Designing a small helical binder for a plant PH domain

A tyrosine on a loop, flanked by an aspartate and an isoleucine, was the landmark of this binding site. It belonged to the PH domain of pleckstrin homology domain-containing protein 1 from Arabidopsis thaliana, and the strands nearby offered a tryptophan and a cluster of arginines. All structures and binding outcomes described here were computed, not measured.

The target sequence: NPERSGWLTKQGDYIKTWRRRWFVLKRGKLLWFKDQAAAGIRGSTPRGVISVGDCLTVKGAEDVVNKPFAFELSSGSYTMFFIADNEKEKEEWINSIGRSIV

The starting design, a 75-residue minibinder: GLTNAEQIRLYKRLALTADAEALRKVIKALEDFHNRMKGAGLLTQEYLDLFEELDYAIAQRERENAREEERARRQ

Co-folded model of the target and the binder:
Amino acid sequence: NPERSGWLTKQGDYIKTWRRRWFVLKRGKLLWFKDQAAAGIRGSTPRGVISVGDCLTVKGAEDVVNKPFAFELSSGSYTMFFIADNEKEKEEWINSIGRSIV
Amino acid sequence: GLTNAEQIRLYKRLALTADAEALRKVIKALEDFHNRMKGAGLLTQEYLDLFEELDYAIAQRERENAREEERARRQ
């Protein structure tokens, strides 16, 4: 049922460390869990969730964070940064999230 | 006093219900705490996990505060 799921590495919003999480995009929400097993547990609480409908843009960010395969997801008031495992995954995540914004 | 871990957990609890002004104080405390522990060489994996949990709690609360403010303006 999810539009896309898989590993991404997300930067902290205030403490800029990078953590690898299992992300799930579904029904206009982007959720993340410790790992795939946690996402499969019925009723489990994700480590985080955002509403993609509140976002304005998703695009490459390799030059912004100086990391290969990086992309950003922005609202009017905040920007989040992610690193995909390779260029194909980066492109597919950007496309999937972009469709969910529209 | 509180241990470093207890103080981080206290800030996480405070962030859950903070208004915007209180949240700015929590953010500054988080940044100051992280910098002190990094400079002291104390950022074990357990502390990095605690800081990540606090970082997310703050971000989630900030987004919730923004939504509440947006709804209030529409009324």

The binder's second helix lay against Tyr14 and Ile15 of the target loop, while its third ran past both that loop and the target's Arg19, Arg21 and Arg47. Each variant was made by mutating the best binder so far, called the baseline, and was compared with it.

The first variant changed glutamate 31 to phenylalanine and glutamate 62 to methionine. Glu31 had only grazed the target's Tyr14 and Ile15, and Glu62 had hydrogen bonded to Tyr14. Predicted affinity was about the same, so neither mutation was kept. In a shifted pose, Phe31 rested on the target's Lys16 and Thr17, and Met62 on Tyr14. Contacts were gained and lost elsewhere, and may have balanced out.

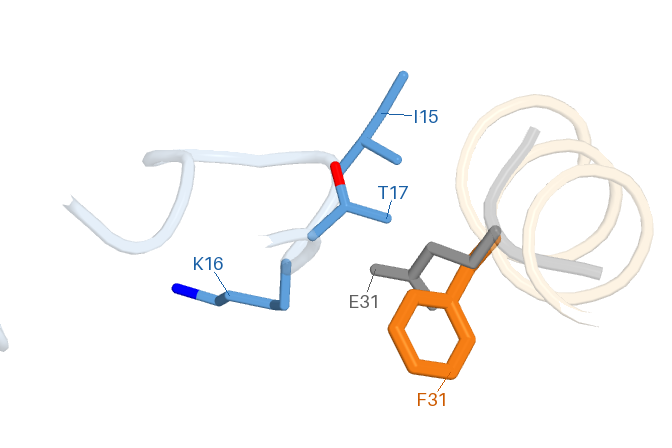
Glutamate 31 to phenylalanine, with the old side chain in gray laid onto the new pose, the new one in orange, and target Ile15, Lys16 and Thr17 in blue. Only one of the repeated predictions is pictured each time, with dashes for its possible hydrogen bonds; some don't hold up in repeat predictions, and the text doesn't count them.

Next came glutamate 62 to arginine alone, reversing the charge on that hydrogen-bonding partner of target Tyr14. This variant was predicted to bind worse and had no reliable pose. A long, positive side chain may have been a poor match for an arginine-rich site.

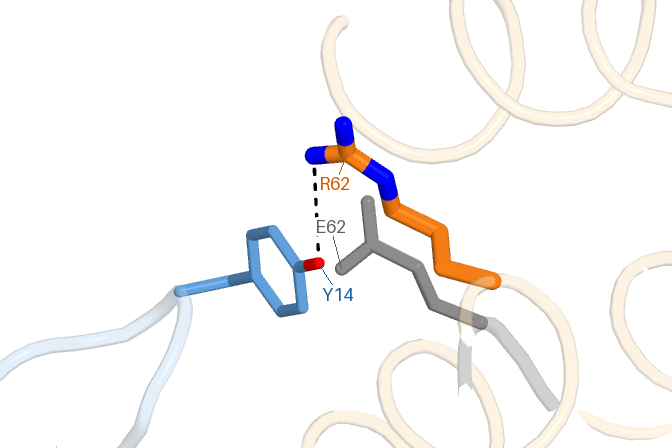
Glutamate 62 to arginine, beside target Tyr14.

Isoleucine 27 to lysine replaced a second-helix residue that leaned on target Tyr14. Predicted affinity hardly moved, and the baseline stayed. Lys27 leaned on the same ring, suggesting that the hydrocarbon stretch of lysine could stand in for isoleucine. The binder's Asp49 also picked up a backbone hydrogen bond with target Arg47.

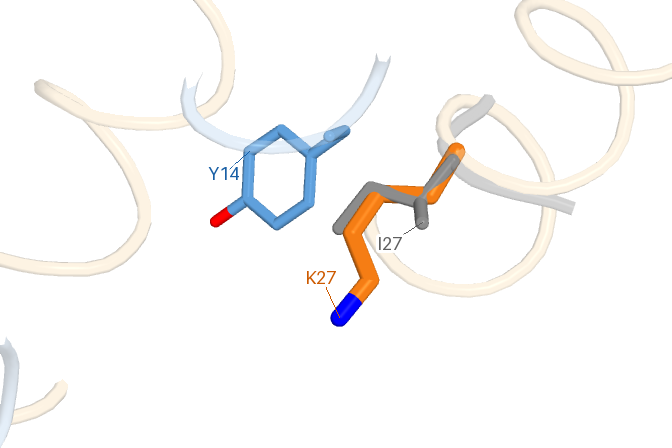
Isoleucine 27 to lysine, beside target Tyr14.

Isoleucine 27 to tryptophan was paired with arginine 63 to alanine. Ile27 had touched target Tyr14, while Arg63 had formed a salt bridge with target Asp13 and lain against Tyr78. Predicted affinity was far lower, and the binder could not be placed with confidence. Crowding at the tyrosine or loss of the salt bridge could each have been responsible.

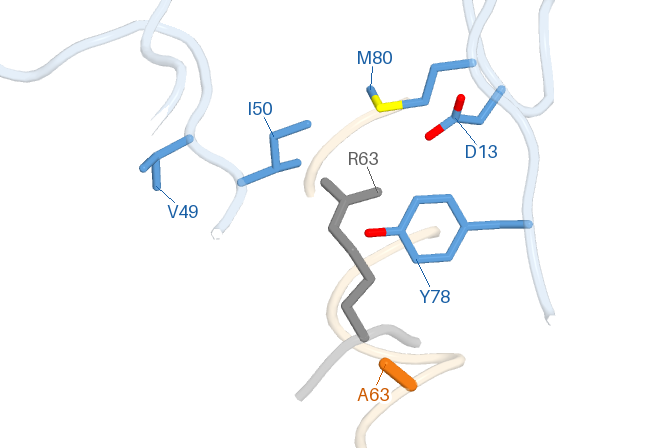
Arginine 63 to alanine, with target residues including Asp13 and Tyr78.

Another pair, isoleucine 27 to alanine and arginine 67 to proline, altered the same Tyr14 contact and a salt bridge to target Asp54. The variant was predicted to bind worse, with an uncertain pose. Alanine offers little packing surface, and proline both lacks the charge and tends to disrupt helices, so either might have contributed.

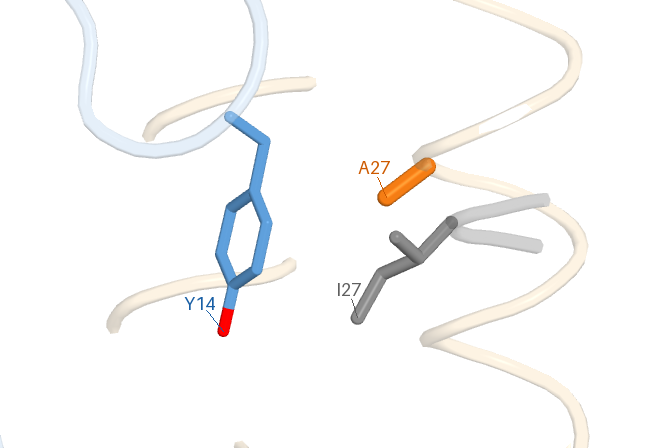
Isoleucine 27 to alanine, beside target Tyr14.

Arginine 67 to glutamate then changed only the partner of target Asp54. Predicted affinity fell sharply, and no dependable pose emerged. An attraction had probably become a repulsion between acids, which would fit the smaller loss in the variant carrying uncharged proline.

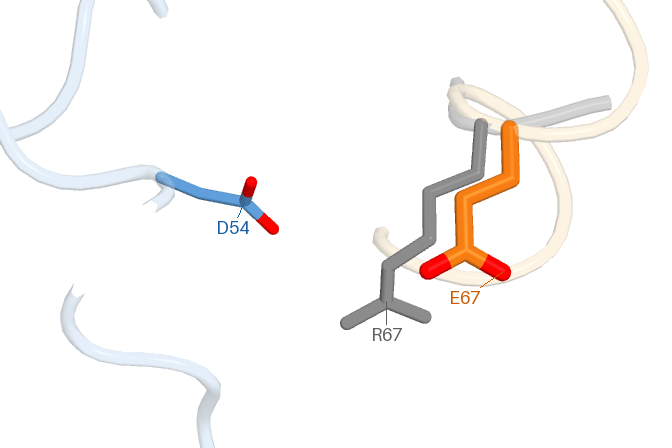
Arginine 67 to glutamate, laid onto the baseline pose near target Asp54.

Isoleucine 58 to tryptophan enlarged a third-helix residue that sat against target Tyr14. This design was predicted to bind far worse. Its placement was unresolved, but the broad indole ring plausibly needed more room than the tyrosine left.

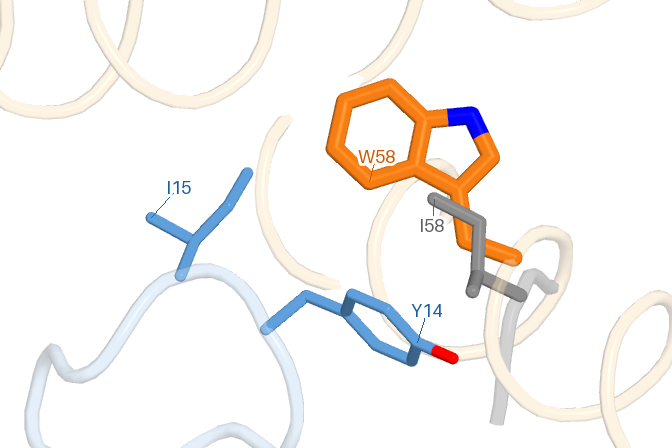
Isoleucine 58 to tryptophan, with target Tyr14 and Ile15.

Glutamate 52 to lysine came with tyrosine 56 to phenylalanine. Glu52 had formed salt bridges with the target's Arg19 and Arg21. Tyr56 had nestled against the target's Trp32 and Gly48 and hydrogen bonded to the backbone of Val49. Predicted affinity was much lower, with no trustworthy pose. Lysine would face like charges and phenylalanine lacks the hydroxyl for that bond, though their effects could not be separated.

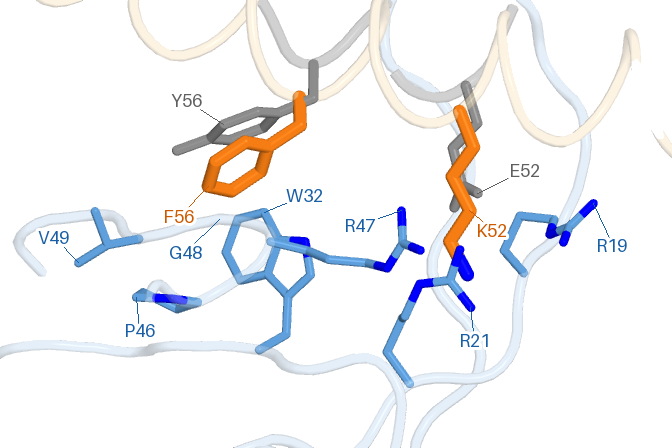
Glutamate 52 to lysine and tyrosine 56 to phenylalanine, laid onto the baseline pose near target Arg19, Arg21, Trp32 and Val49.

Aspartate 55 to asparagine swapped an acid for an amide. Asp55 had hydrogen bonded to the target backbone at Asp13, Tyr14 and Ile15, close to the like charge of Asp13. The variant was predicted to bind worse and gave no clear pose. A carboxylate can accept bonds from backbone NH groups through both oxygens, and that advantage apparently outweighed any repulsion.

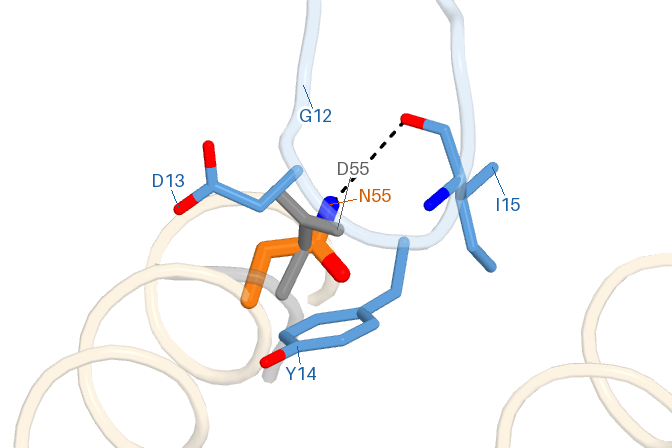
Aspartate 55 to asparagine, with target Gly12, Asp13, Tyr14 and Ile15.

Aspartate 55 to tyrosine and tyrosine 56 to glutamine together changed the residue holding that loop and its neighbor on target Trp32. Predicted affinity dropped steeply, leaving the pose in doubt. Tyrosine was probably unable to reproduce the backbone bonds, and glutamine had no ring for packing, but neither was tested alone.

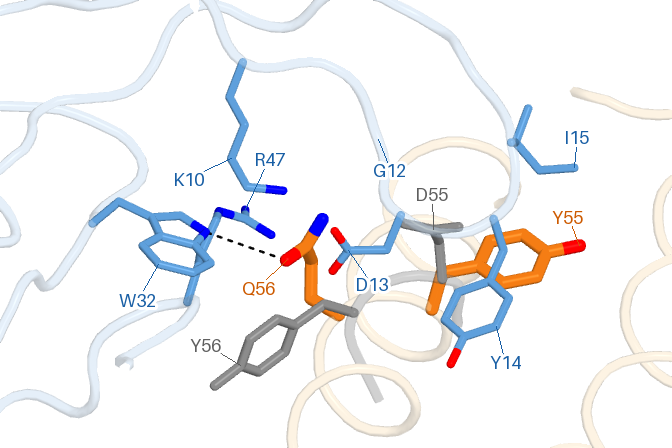
Aspartate 55 to tyrosine and tyrosine 56 to glutamine, with target Gly12 through Ile15 and Trp32.

Aspartate 49 to serine altered a third-helix residue with no consistent target contact in the starting design. It was predicted to bind worse, without a settled pose. The starting contacts did not explain this, although negative charge near the target's arginines may have helped at a distance.

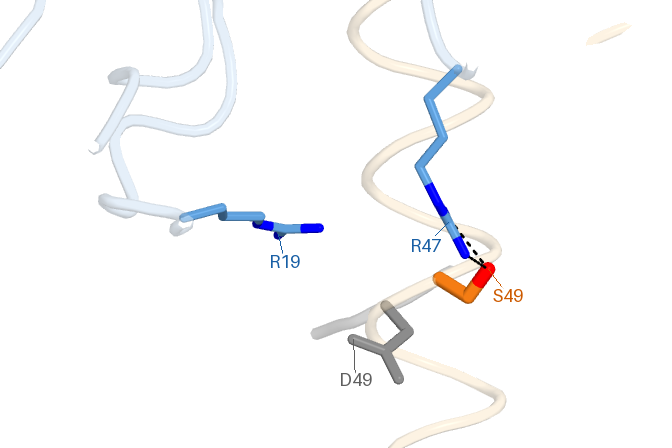
Aspartate 49 to serine, with target Arg19 and Arg47.

Glutamate 52 to glutamine made the partner of target Arg19 and Arg21 neutral. Predicted affinity was far lower, and no convincing pose was found. Because glutamine has nearly the same shape and can still hydrogen bond, the charge itself was probably what mattered.

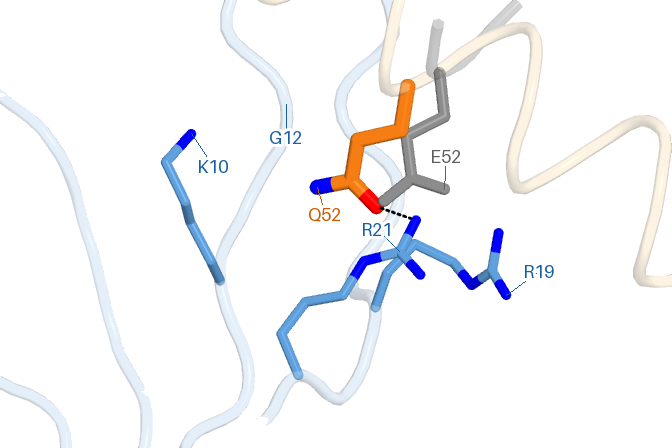
Glutamate 52 to glutamine, with target residues including Arg19 and Arg21.

On the second helix, leucine 30 to alanine was combined with glutamate 31 to valine. Leu30 had pressed on target Ile15, and Glu31 had brushed Tyr14 and Ile15. The variant was predicted to bind far better and became the baseline. Ala30 made no lasting contact and Val31 still only skimmed the loop. Elsewhere, the binder's Phe51 now met Ile15, while its Glu52 packed against target Arg47 and its Asp49 made a backbone hydrogen bond with that arginine. Target Tyr14 lost its packing with Asp55 and its hydrogen bond with Glu62. Smaller side chains may have let the helices settle more favorably, though neither mutation could be credited alone.

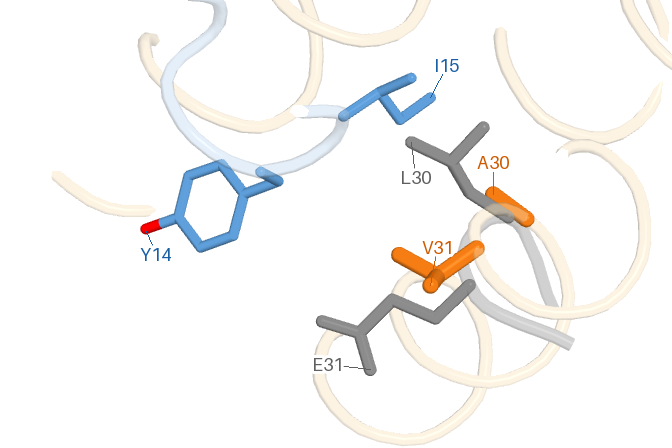
Leucine 30 to alanine and glutamate 31 to valine, with target Tyr14 and Ile15.

From this baseline, glutamate 62 to alanine shortened a residue that now simply rested on target Tyr14. Predicted affinity was higher, and the mutation was carried forward. Ala62 scarcely reached the ring. Farther along the helix, the binder's Gln45 gained a hydrogen bond to target Arg19, and Glu52 went from packing against that arginine to a salt bridge with it. Alanine favors helices and may have served better than a long, flexible side chain that contributed little.

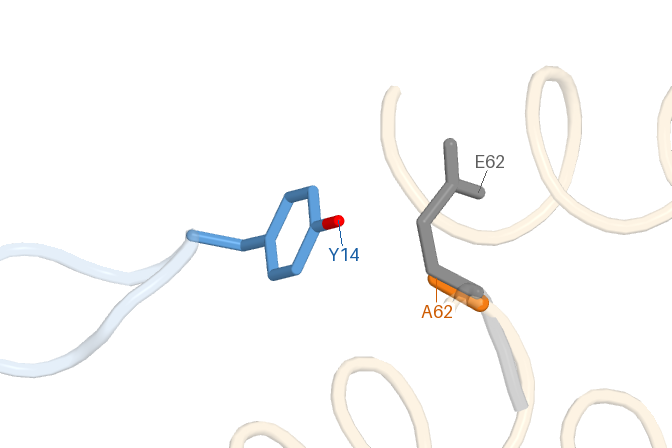
Glutamate 62 to alanine, beside target Tyr14.

Leucine 48 to tryptophan changed a residue whose backbone hydrogen bonded to target Arg19. The variant was predicted to bind much worse and could not be positioned reliably. A backbone bond needs no particular side chain, so the added bulk may instead have prevented a close approach.

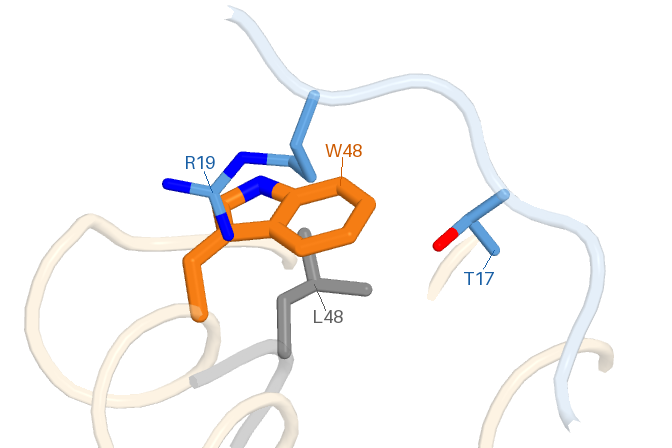
Leucine 48 to tryptophan, with target Thr17 and Arg19.

Aspartate 55 to tryptophan was joined by tyrosine 56 to histidine. Asp55 had still held the target loop's backbone, and Tyr56 had still contacted the target's Trp32, Gly48 and Val49. Predicted affinity was far lower, with no well-defined pose. Tryptophan likely could not replace the small acid, and histidine may have fallen short of tyrosine's reach, but their shares were unknown.

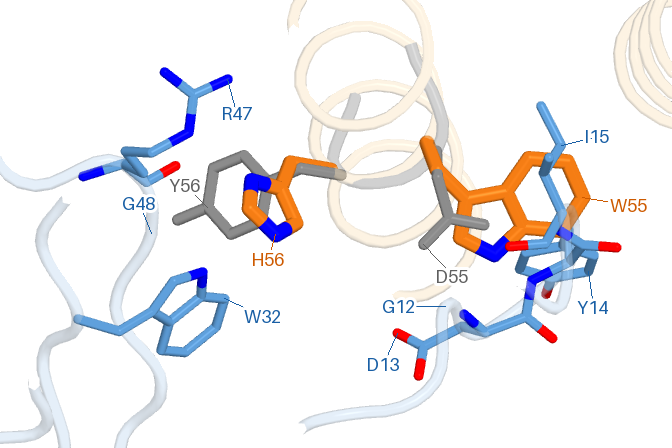
Aspartate 55 to tryptophan and tyrosine 56 to histidine, laid onto the baseline pose near target Gly12 through Ile15, Trp32 and Gly48.

Aspartate 49 to tryptophan replaced a residue that, in this baseline, formed salt bridges with the target's Arg19 and Arg21 and met Arg47 through packing and a backbone hydrogen bond. The design was predicted to bind far worse. Trp49 lay against the target's Lys34 and Arg47, while the binder's Gln45, Leu48 and Glu52 lost their polar bonds to Arg19, with Glu52 packing against it instead. The new packing seemed a poor exchange for that charged network.

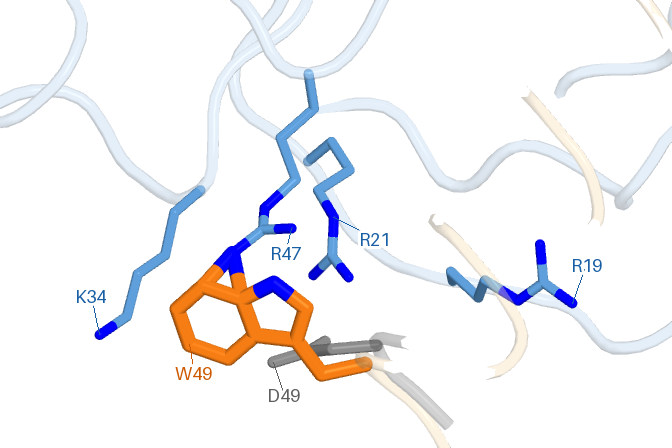
Aspartate 49 to tryptophan, with target Arg19, Arg21, Lys34 and Arg47.

The best design overall carried leucine 30 to alanine, glutamate 31 to valine and glutamate 62 to alanine. It was predicted to bind far better than the start, and its interface was modelled with confidence.

Its sequence: GLTNAEQIRLYKRLALTADAEALRKVIKAAVDFHNRMKGAGLLTQEYLDLFEELDYAIAQRARENAREEERARRQ

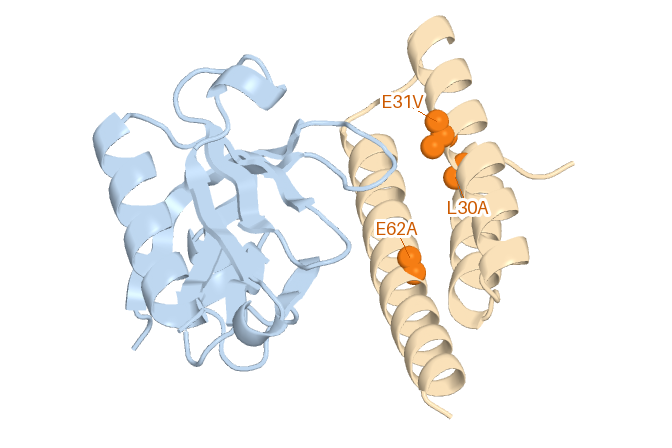
The final complex, with the target in pale blue, the binder in pale orange and the side chains that differ from the start as orange spheres.

Taken together, the predictions favored a binder that met the target's Arg19, Arg21 and Arg47 with acids, here Asp49, Glu52 and Glu53, and held the backbone of the Tyr14 loop with Asp55. Even closely matched amides lowered predicted affinity at binder positions 52 and 55. The binder's Tyr56 on target Trp32 and its Arg63 on target Asp13 also appeared worth keeping, though they were only changed alongside other residues. Arginine was preferred to glutamate at binder position 67, even though its salt bridge was not among the final contacts.

Around the target's Tyr14 and Ile15, the predictions favored nonpolar packing from the binder's Ile27, Phe51, Leu54 and Ile58, with lysine tolerated at 27. Small side chains suited the margins: alanine and valine as a pair at binder positions 30 and 31, and alanine at 62. They argued against tryptophan at 48, 49 or 58, against arginine at 62, and against giving up the negative charge at 49, 52 or 55.